# Fitting a minibinder to an HD domain-containing protein

This site asks a binder to cover greasy and charged groups at once. Exposed phenylalanines and leucines lie among histidines, acids and an arginine, so a side chain that shields a hydrophobic surface may also take water away from a polar neighbor. The target is an HD domain-containing protein from the Terrabacteria group, possibly just one domain of it, and the binder is a helical miniprotein of 86 residues.

Target sequence: VPDSSLCKKATELVLELSPKFLFNHCLRTYKFGGLLAQREAMKFDPELFYLGAIFHDLGLTERCDHGHSFEVDSANAADEFLTHHGYPKEKIDIVREAIVLHTSVLAEEKQPEIALVHFGAGFDVGAFH

Starting binder: SRRFYREFIREMKEIIVSVLSFFAKQGDKDAHELLRVMNMLFVLNAEDRKELLEELKEKNPKVYEFAMKILKIIREEYRRRLRRRQ

Predicted complex (target, then binder):
């Protein structure tokens, strides 16, 4: 977990709203993506990557499920939180894109933070096959 | 291969989400809950899927039974497609 007040607050919110197994999946997404980044010598902003990873499934929670695709509901929930905390719009847009694209192969061609959320989530799903 | 499996799962997810979304938008609360459950199952590893299903069986047995039927169909279709590749 990045050592920033914003990341700590995001973690607390997601832990509060998510079933434990879903929260742990999001945390493992960050950990697996980070290991891939290290192996591939990828440079990335740890805060952006973490925020994308920790929020990416929040739309699956009862509170954040608004009937859109869960990727969109997750991105909207992240946007609301980050906007409330004054995060710069340019960075919020990167986090939104990481979340919206995290299930899509299109993420592979995007900036590192977006690609890493995609790879980390995919690796976690496939790690036990 | 991992690519074959991932493409298969993506296709199944697309079909299942489309069908369940149609009924959920009509106000079917069971379809809405099942949609959320299936989306979770697609993003979780095997150990976490087991925990989700155990919780669901106790909390909402009707939706659990539908989820298990869908998972069986997915497994059977995957096996059928593997046989066709041979």
């Amino acid at each position: 977990v990045p050592d920033s007040s914003l990341c700590k607050k995001a973690t607390e919110l997601v832990l509060e709203l998510s079933p434990k197994f879903l929260f742990n999946h999001c945390l493992r997404t960050y950990k697996f993506g980070g290991l891939l980044a290290q192996r591939e010598a990828m440079k990335f902003d740890p805060e952006l990557f973490y925020l994308g990873a920790i929020f990416h499934d929040l739309g699956l929670t009862e509170r954040c499920d608004h009937g859109h695709s869960f990727e969109v509901d997750s991105a909207n929930a992240a946007d609301e939180f980050l906007t409330h905390h004054g995060y710069p719009k340019e960075k919020i847009d990167i986090v939104r894109e990481a979340i919206v694209l995290h299930t899509s192969v299109l993420a592979e061609e995007k900036q590192p933070e977006i690609a890493l959320v995609h790879f980390g989530a995919g690796f976690d799903v496939g790690a036990f096959h | 291969s991992r690519r074959f499996y991932r493409e298969f799962i993506r296709e199944m997810k697309e079909i299942i989400v489309s069908v369940l979304s149609f009924f959920a938008k009509q106000g079917d609360k069971d379809a809405h809950e099942l949609l959320r459950v299936m989306n979770m199952l697609f993003v979780l590893n095997a150990e976490d899927r087991k925990e989700l299903l155990e919780e669901l069986k106790e909390k909402n047995p009707k939706v659990y039974e539908f989820a298990m039927k869908i998972l069986k169909i997915i497994r059977e279709e995957y096996r059928r497609r593997l046989r066709r590749r041979q």

The structures here are models, so every effect on binding is a prediction and not a measurement. Each design is built on and compared with the baseline, the best binder up to that point.

## Design 1: N39Q+V43E

With N39Q+V43E in helix 2, computed binding goes down sharply. In the baseline, both binder residues lie against target F70, and N39 also meets target L60. A longer amide and a new charge could each disturb this hydrophobic patch, but the variant has no reliable pose to examine.

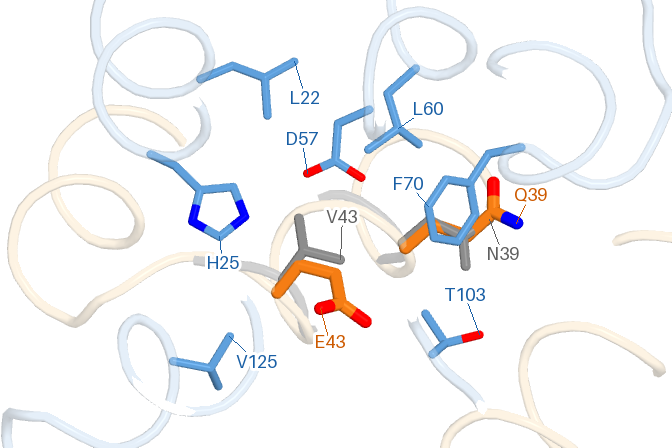
N39Q+V43E overlaid on the earlier pose near target L60 and F70, with old side chains gray, new ones orange and target residues blue. The close-ups each come from a single predicted structure, whose polar contacts are dashed; the text goes by what most predictions agree on, which may be fewer bonds.

## Design 2: E51A+E55R

E51A+E55R, in helix 3, sends computed binding far down. Binder E51 rests on target F21, which E55 only grazes. The pair trims that cover and makes the helix more positive. Either might matter, since the model cannot place the variant with confidence.

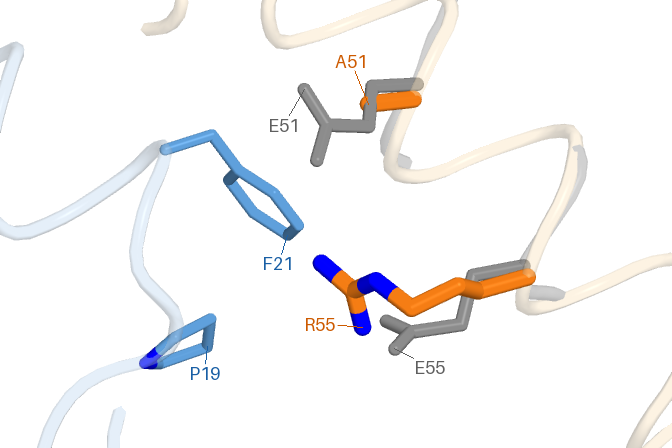
E51A+E55R superimposed on the earlier pose, beside target P19 and F21.

## Design 3: R36H+D48S

Computed binding drops steeply with R36H+D48S, and no dependable pose emerges. In helix 2, binder R36 forms salt bridges with target E62 and D65 and hydrogen-bonds to the target's L60 backbone. In helix 3, D48 pairs with target R28. Shorter, largely neutral side chains probably cannot maintain these links.

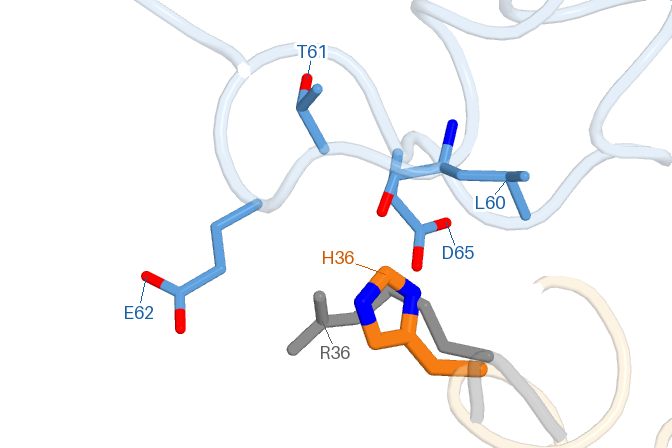
R36H laid onto the earlier pose, with target L60, T61, E62 and D65.

## Design 4: L52F+K59E

L52F+K59E lowers computed binding greatly. Binder L52, in helix 3, sits against target F21, while K59 has no lasting partner. A rigid ring might crowd F21, but the charge reversal could also contribute, and the pose is too uncertain to tell.

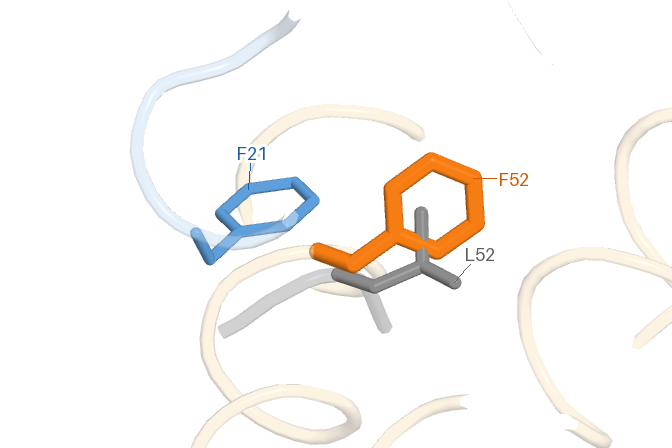
L52F beside target F21.

## Design 5: K13E+L44F

For K13E+L44F, computed binding goes down by a wide margin, leaving no trustworthy pose. Binder K13, in helix 1, has a salt bridge with target E71 that glutamate cannot make. The loop residue L44 nestles against target F21 and L22, where phenylalanine may fit poorly.

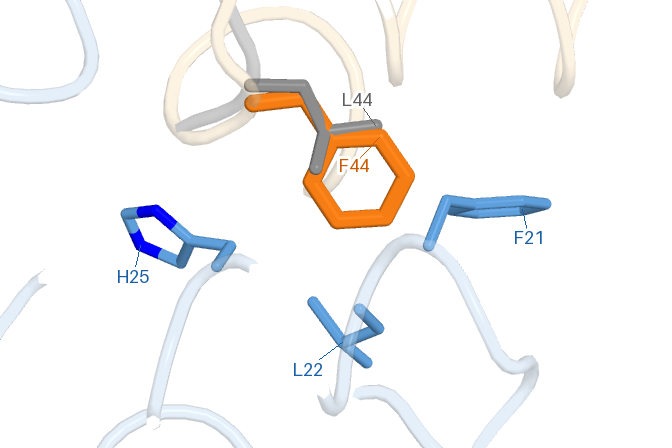
L44F overlaid on the earlier pose, near target F21, L22 and H25.

## Design 6: N45D+L52A

The replacements N45D+L52A bring a large fall in computed binding. Binder N45, in the loop, leans on target F128, and L52 on target F21. One replacement puts a charge beside a ring and the other removes hydrophobic bulk. The model settles on no pose that could separate their effects.

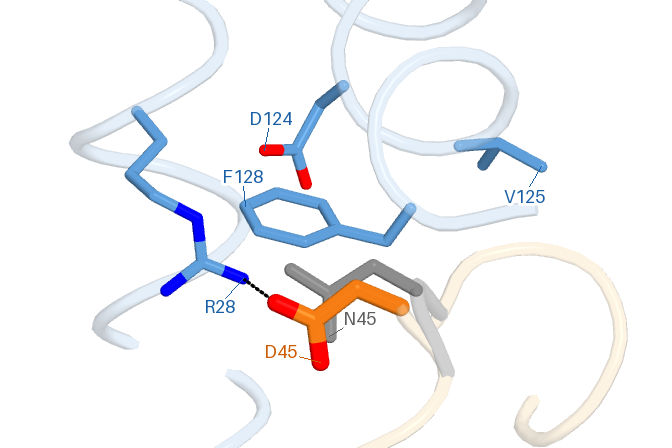
N45D among target R28, D124, V125 and F128.

## Design 7: A46L

With A46L, in helix 3, computed binding goes up sharply. The binder's alanine only brushes target F128, and leucine makes no consistent target contact, so the contacts do not explain the gain. Leucine may help settle the binder's own fold next to the loop. A46L joins the baseline.

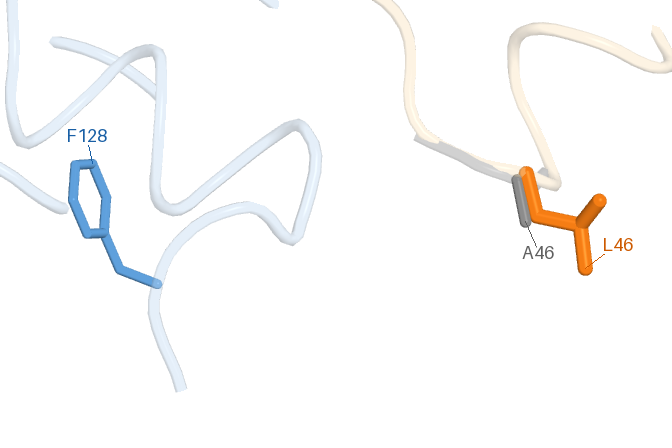
A46L near target F128.

## Design 8: L52A+E55W

L52A+E55W raises computed binding. Binder A52 still touches target F21, and W55 now lies against both target P19 and F21, offering a broad ring to two nonpolar rings. Elsewhere, binder M40 reaches target F21, R36 meets target T61, and K59 gains a salt bridge with target E62.

Alanine may leave room for tryptophan, though neither is tested alone. L52A also appears in design 6, so its effect has to be read in context. Both replacements are carried forward.

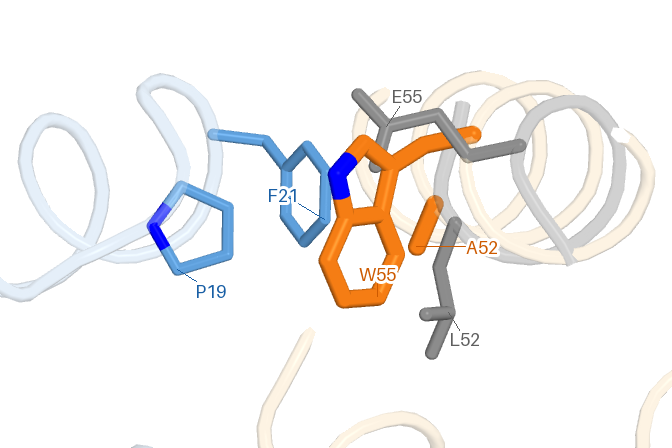
L52A+E55W beside target P19 and F21.

## Design 9: E33F+F42L

Computed binding falls a long way with E33F+F42L, both in helix 2. Binder E33 sits near the like-charged target E62, and F42 only skims target V125. Removing a repulsion sounds helpful, yet the variant cannot be placed reliably. These marginal contacts do not account for the loss.

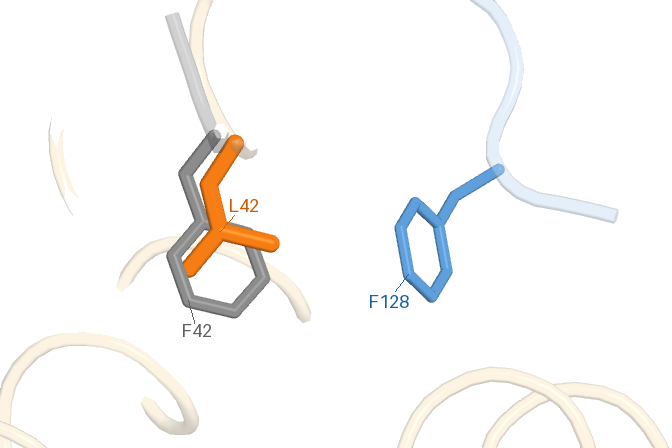
F42L near target F128.

## Design 10: V43E+F66M

On making V43E+F66M, computed binding goes up. Like valine, binder E43 rests on target F70, but it also hydrogen-bonds to target H102, makes a backbone hydrogen bond with target H25 and presses against target D57. These additions may outweigh having two acids close together. Binder position 66, in helix 4, has no persistent target contact before or after.

The contacts point toward E43, but do not isolate it, and V43E accompanies a loss in design 1, with another partner and baseline. Both replacements enter the baseline.

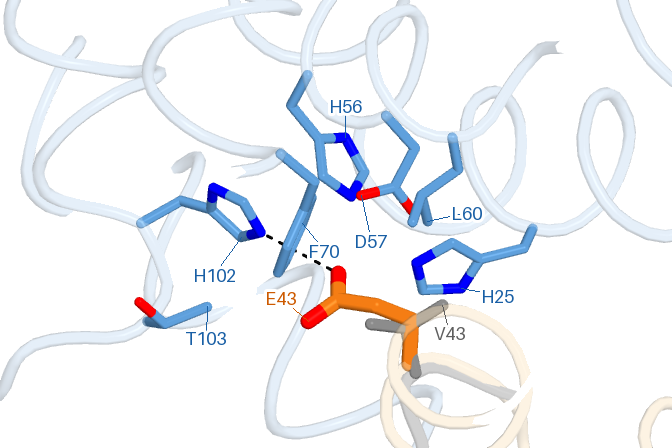
V43E among target H25, D57, F70 and H102.

## Design 11: E43D+E51H

E43D+E51H takes computed binding steeply down. Binder D43 adds a hydrogen bond to target H25, but loses the one to H102 and the packing on D57 and F70, while staying near D57's negative charge. Aspartate seems too short to span this pocket. Binder H51 keeps its contact with target F21, though it may share the blame.

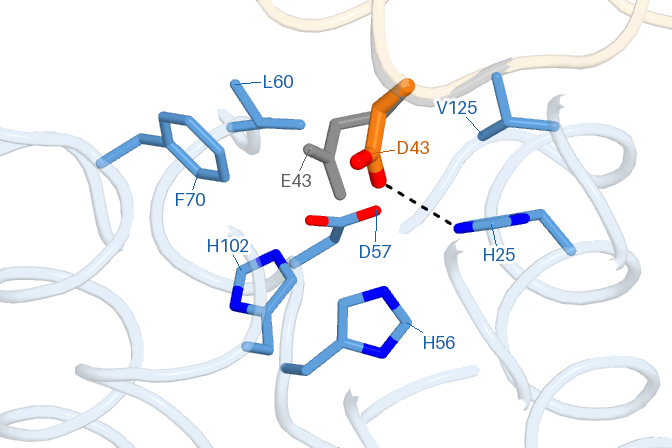
E43D with target H25, D57, F70 and H102.

## Design 12: N39R

Under N39R, computed binding goes down. Arginine lies against target F70 just as asparagine does, but gains no salt bridge, and binder H32 stops packing against target D65. The long, charged side chain may nudge helix 2 out of position. The baseline keeps N39.

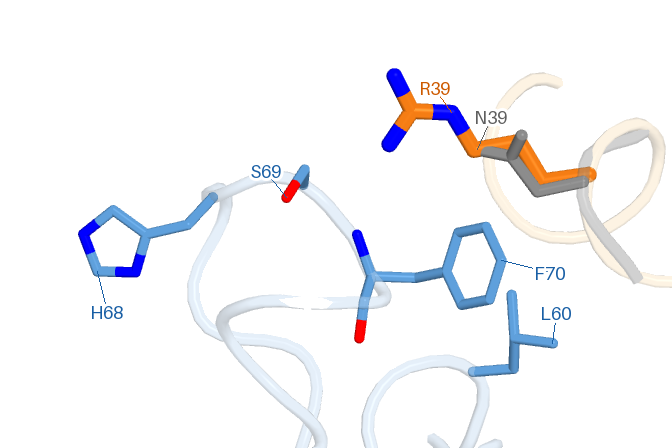
N39R near target L60, H68, S69 and F70.

## Design 13: A52K

A52K causes a large drop in computed binding, and the pose becomes unreliable. The binder's alanine sits directly against target F21. Lysine probably brings too much length and charge to this nonpolar contact, which has accommodated both leucine and alanine.

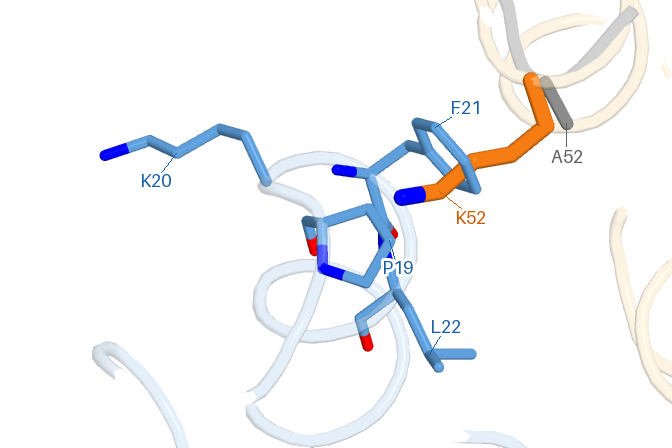
A52K superimposed on the earlier pose, by target P19, K20, F21 and L22.

## Design 14: Y5N+E51D

With Y5N+E51D, computed binding holds about level. Binder position 5, in helix 1, gives up its contact with target H129, while D51 still meets target F21. Unless the effects cancel, neither the tyrosine ring nor glutamate's extra length contributes much. The baseline is unchanged.

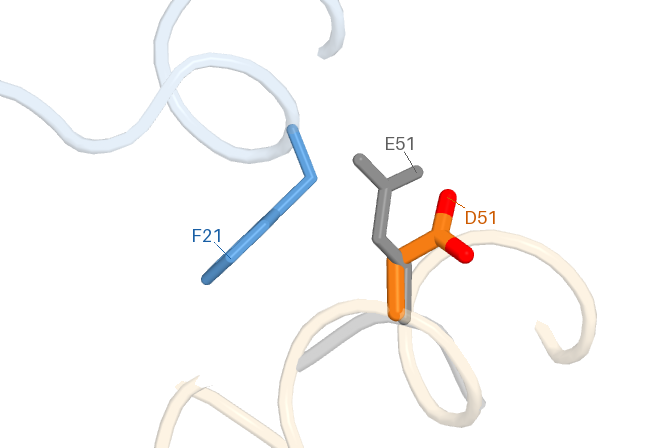
E51D beside target F21.

## Design 15: N39K

Computed binding goes down heavily with N39K. Lysine exchanges asparagine's packing on target F70 for glancing contacts with target L60, H68, S69 and F70. Binder H32 again loses its packing on target D65. Together with N39R, this suggests that long, positive side chains fit poorly here.

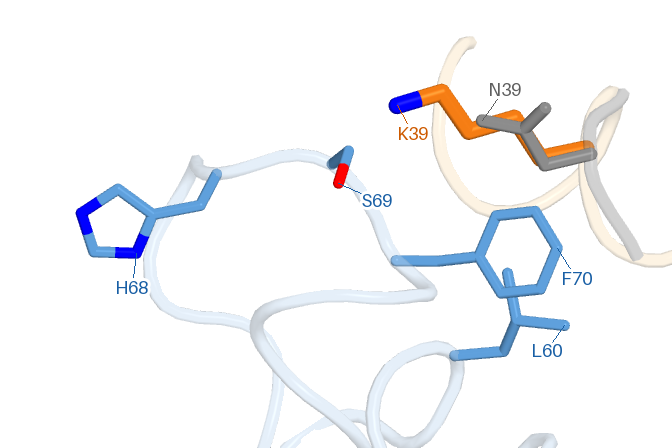
N39K near target L60, H68, S69 and F70.

## Design 16: S18G

S18G leaves computed binding essentially unchanged. Neither serine nor glycine at this helix 1 position stays in touch with the target. Glycine can loosen a helix, but no clear cost shows here. The baseline retains serine.

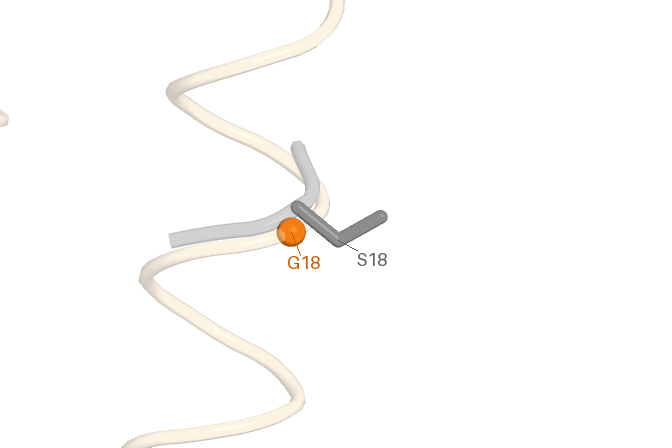
S18G, with no target residue close enough to be drawn.

## Design 17: Y5H+N45T

Y5H+N45T pulls computed binding far down. Binder H5 only grazes target H129, and T45 meets target D124 in place of asparagine's partners, V125 and F128. Since design 14 gives up the H129 contact with little net effect, the loop replacement is the likelier cause. Branched threonine may reshape the turn.

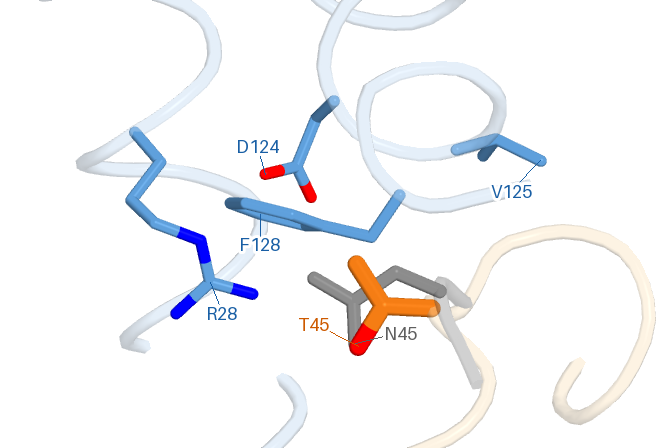
N45T among target R28, D124, V125 and F128.

## Design 18: E43R+R49Y

The pair E43R+R49Y makes computed binding go down sharply. Binder R43 keeps the hydrogen bonds to target H25 and H102 and forms a salt bridge with target D57. In helix 3, Y49 lies on target F128, where arginine only brushed V125. Binder N39 gains contact with target L60, while R36 loses packing on target E62.

Most of this looks favorable, so the contacts leave the loss unexplained. An attractive charge pair does not guarantee a better design.

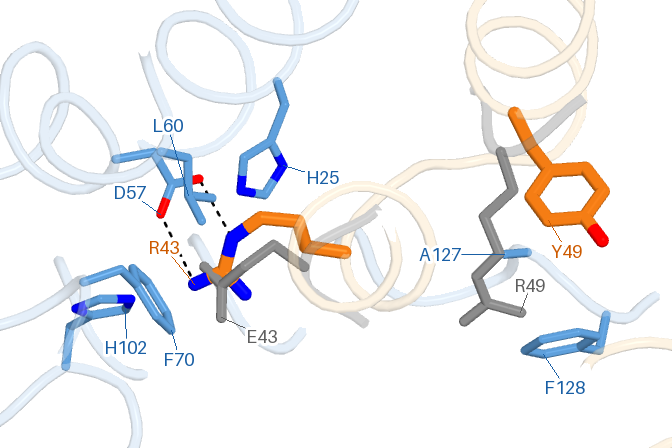
E43R+R49Y with target H25, D57, F70, H102 and F128.

## Design 19: R36E+N45R

Computed binding declines with R36E+N45R. Binder E36 loses arginine's hydrogen bond to target L60 and its packing on L60, T61 and E62, and now faces target D65 with a like charge. Binder R45 leaves target V125 and F128 for D124 and R28, the latter also a like charge. Either repulsion could contribute.

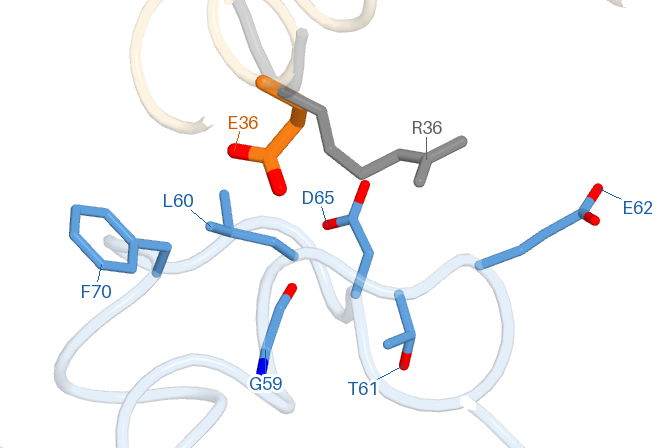
R36E near target L60, T61, E62 and D65.

## The resulting binder

Design 10 is the best overall, carrying V43E+A46L+L52A+E55W+F66M. Its computed binding is far above that of the starting binder, and its interface is modeled with confidence.

Final binder: SRRFYREFIREMKEIIVSVLSFFAKQGDKDAHELLRVMNMLFELNLEDRKEALEWLKEKNPKVYEMAMKILKIIREEYRRRLRRRQ

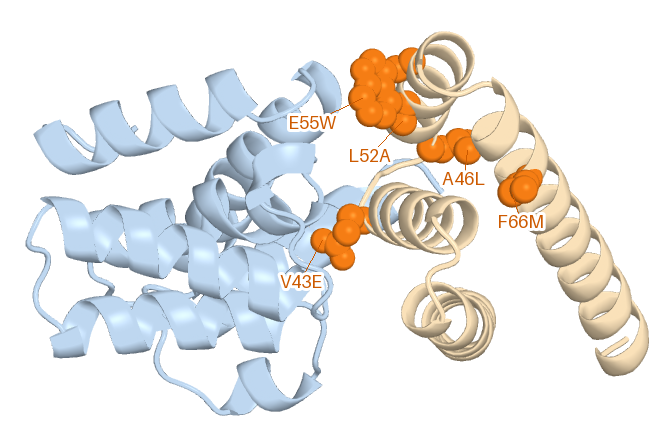
The whole final complex, with the target pale blue, the binder pale orange and side chains that differ from the start as orange spheres.

## What this target wants

The predictions favor thorough cover of target F21, supplied by binder M40, L44, D48, E51, A52 and W55. Small alanine at 52 works together with broad tryptophan at 55, which also covers target P19.

Around target F70, they favor compact, neutral N39 and a glutamate at 43 long enough to reach target H102. Binder N45 suits target V125 and F128. Flanking these contacts, binder R36 pairs with target D65 and the L60 backbone, and binder D48 pairs with target R28. Leucine at 46 brings a large predicted gain without a lasting contact, so positions beside the interface deserve attention too.

The clearest things to avoid are lysine or arginine at binder position 39 and lysine at 52. Evidence from paired replacements also argues against aspartate or arginine at 43, replacing N45, and giving up the charges at 36 and 48.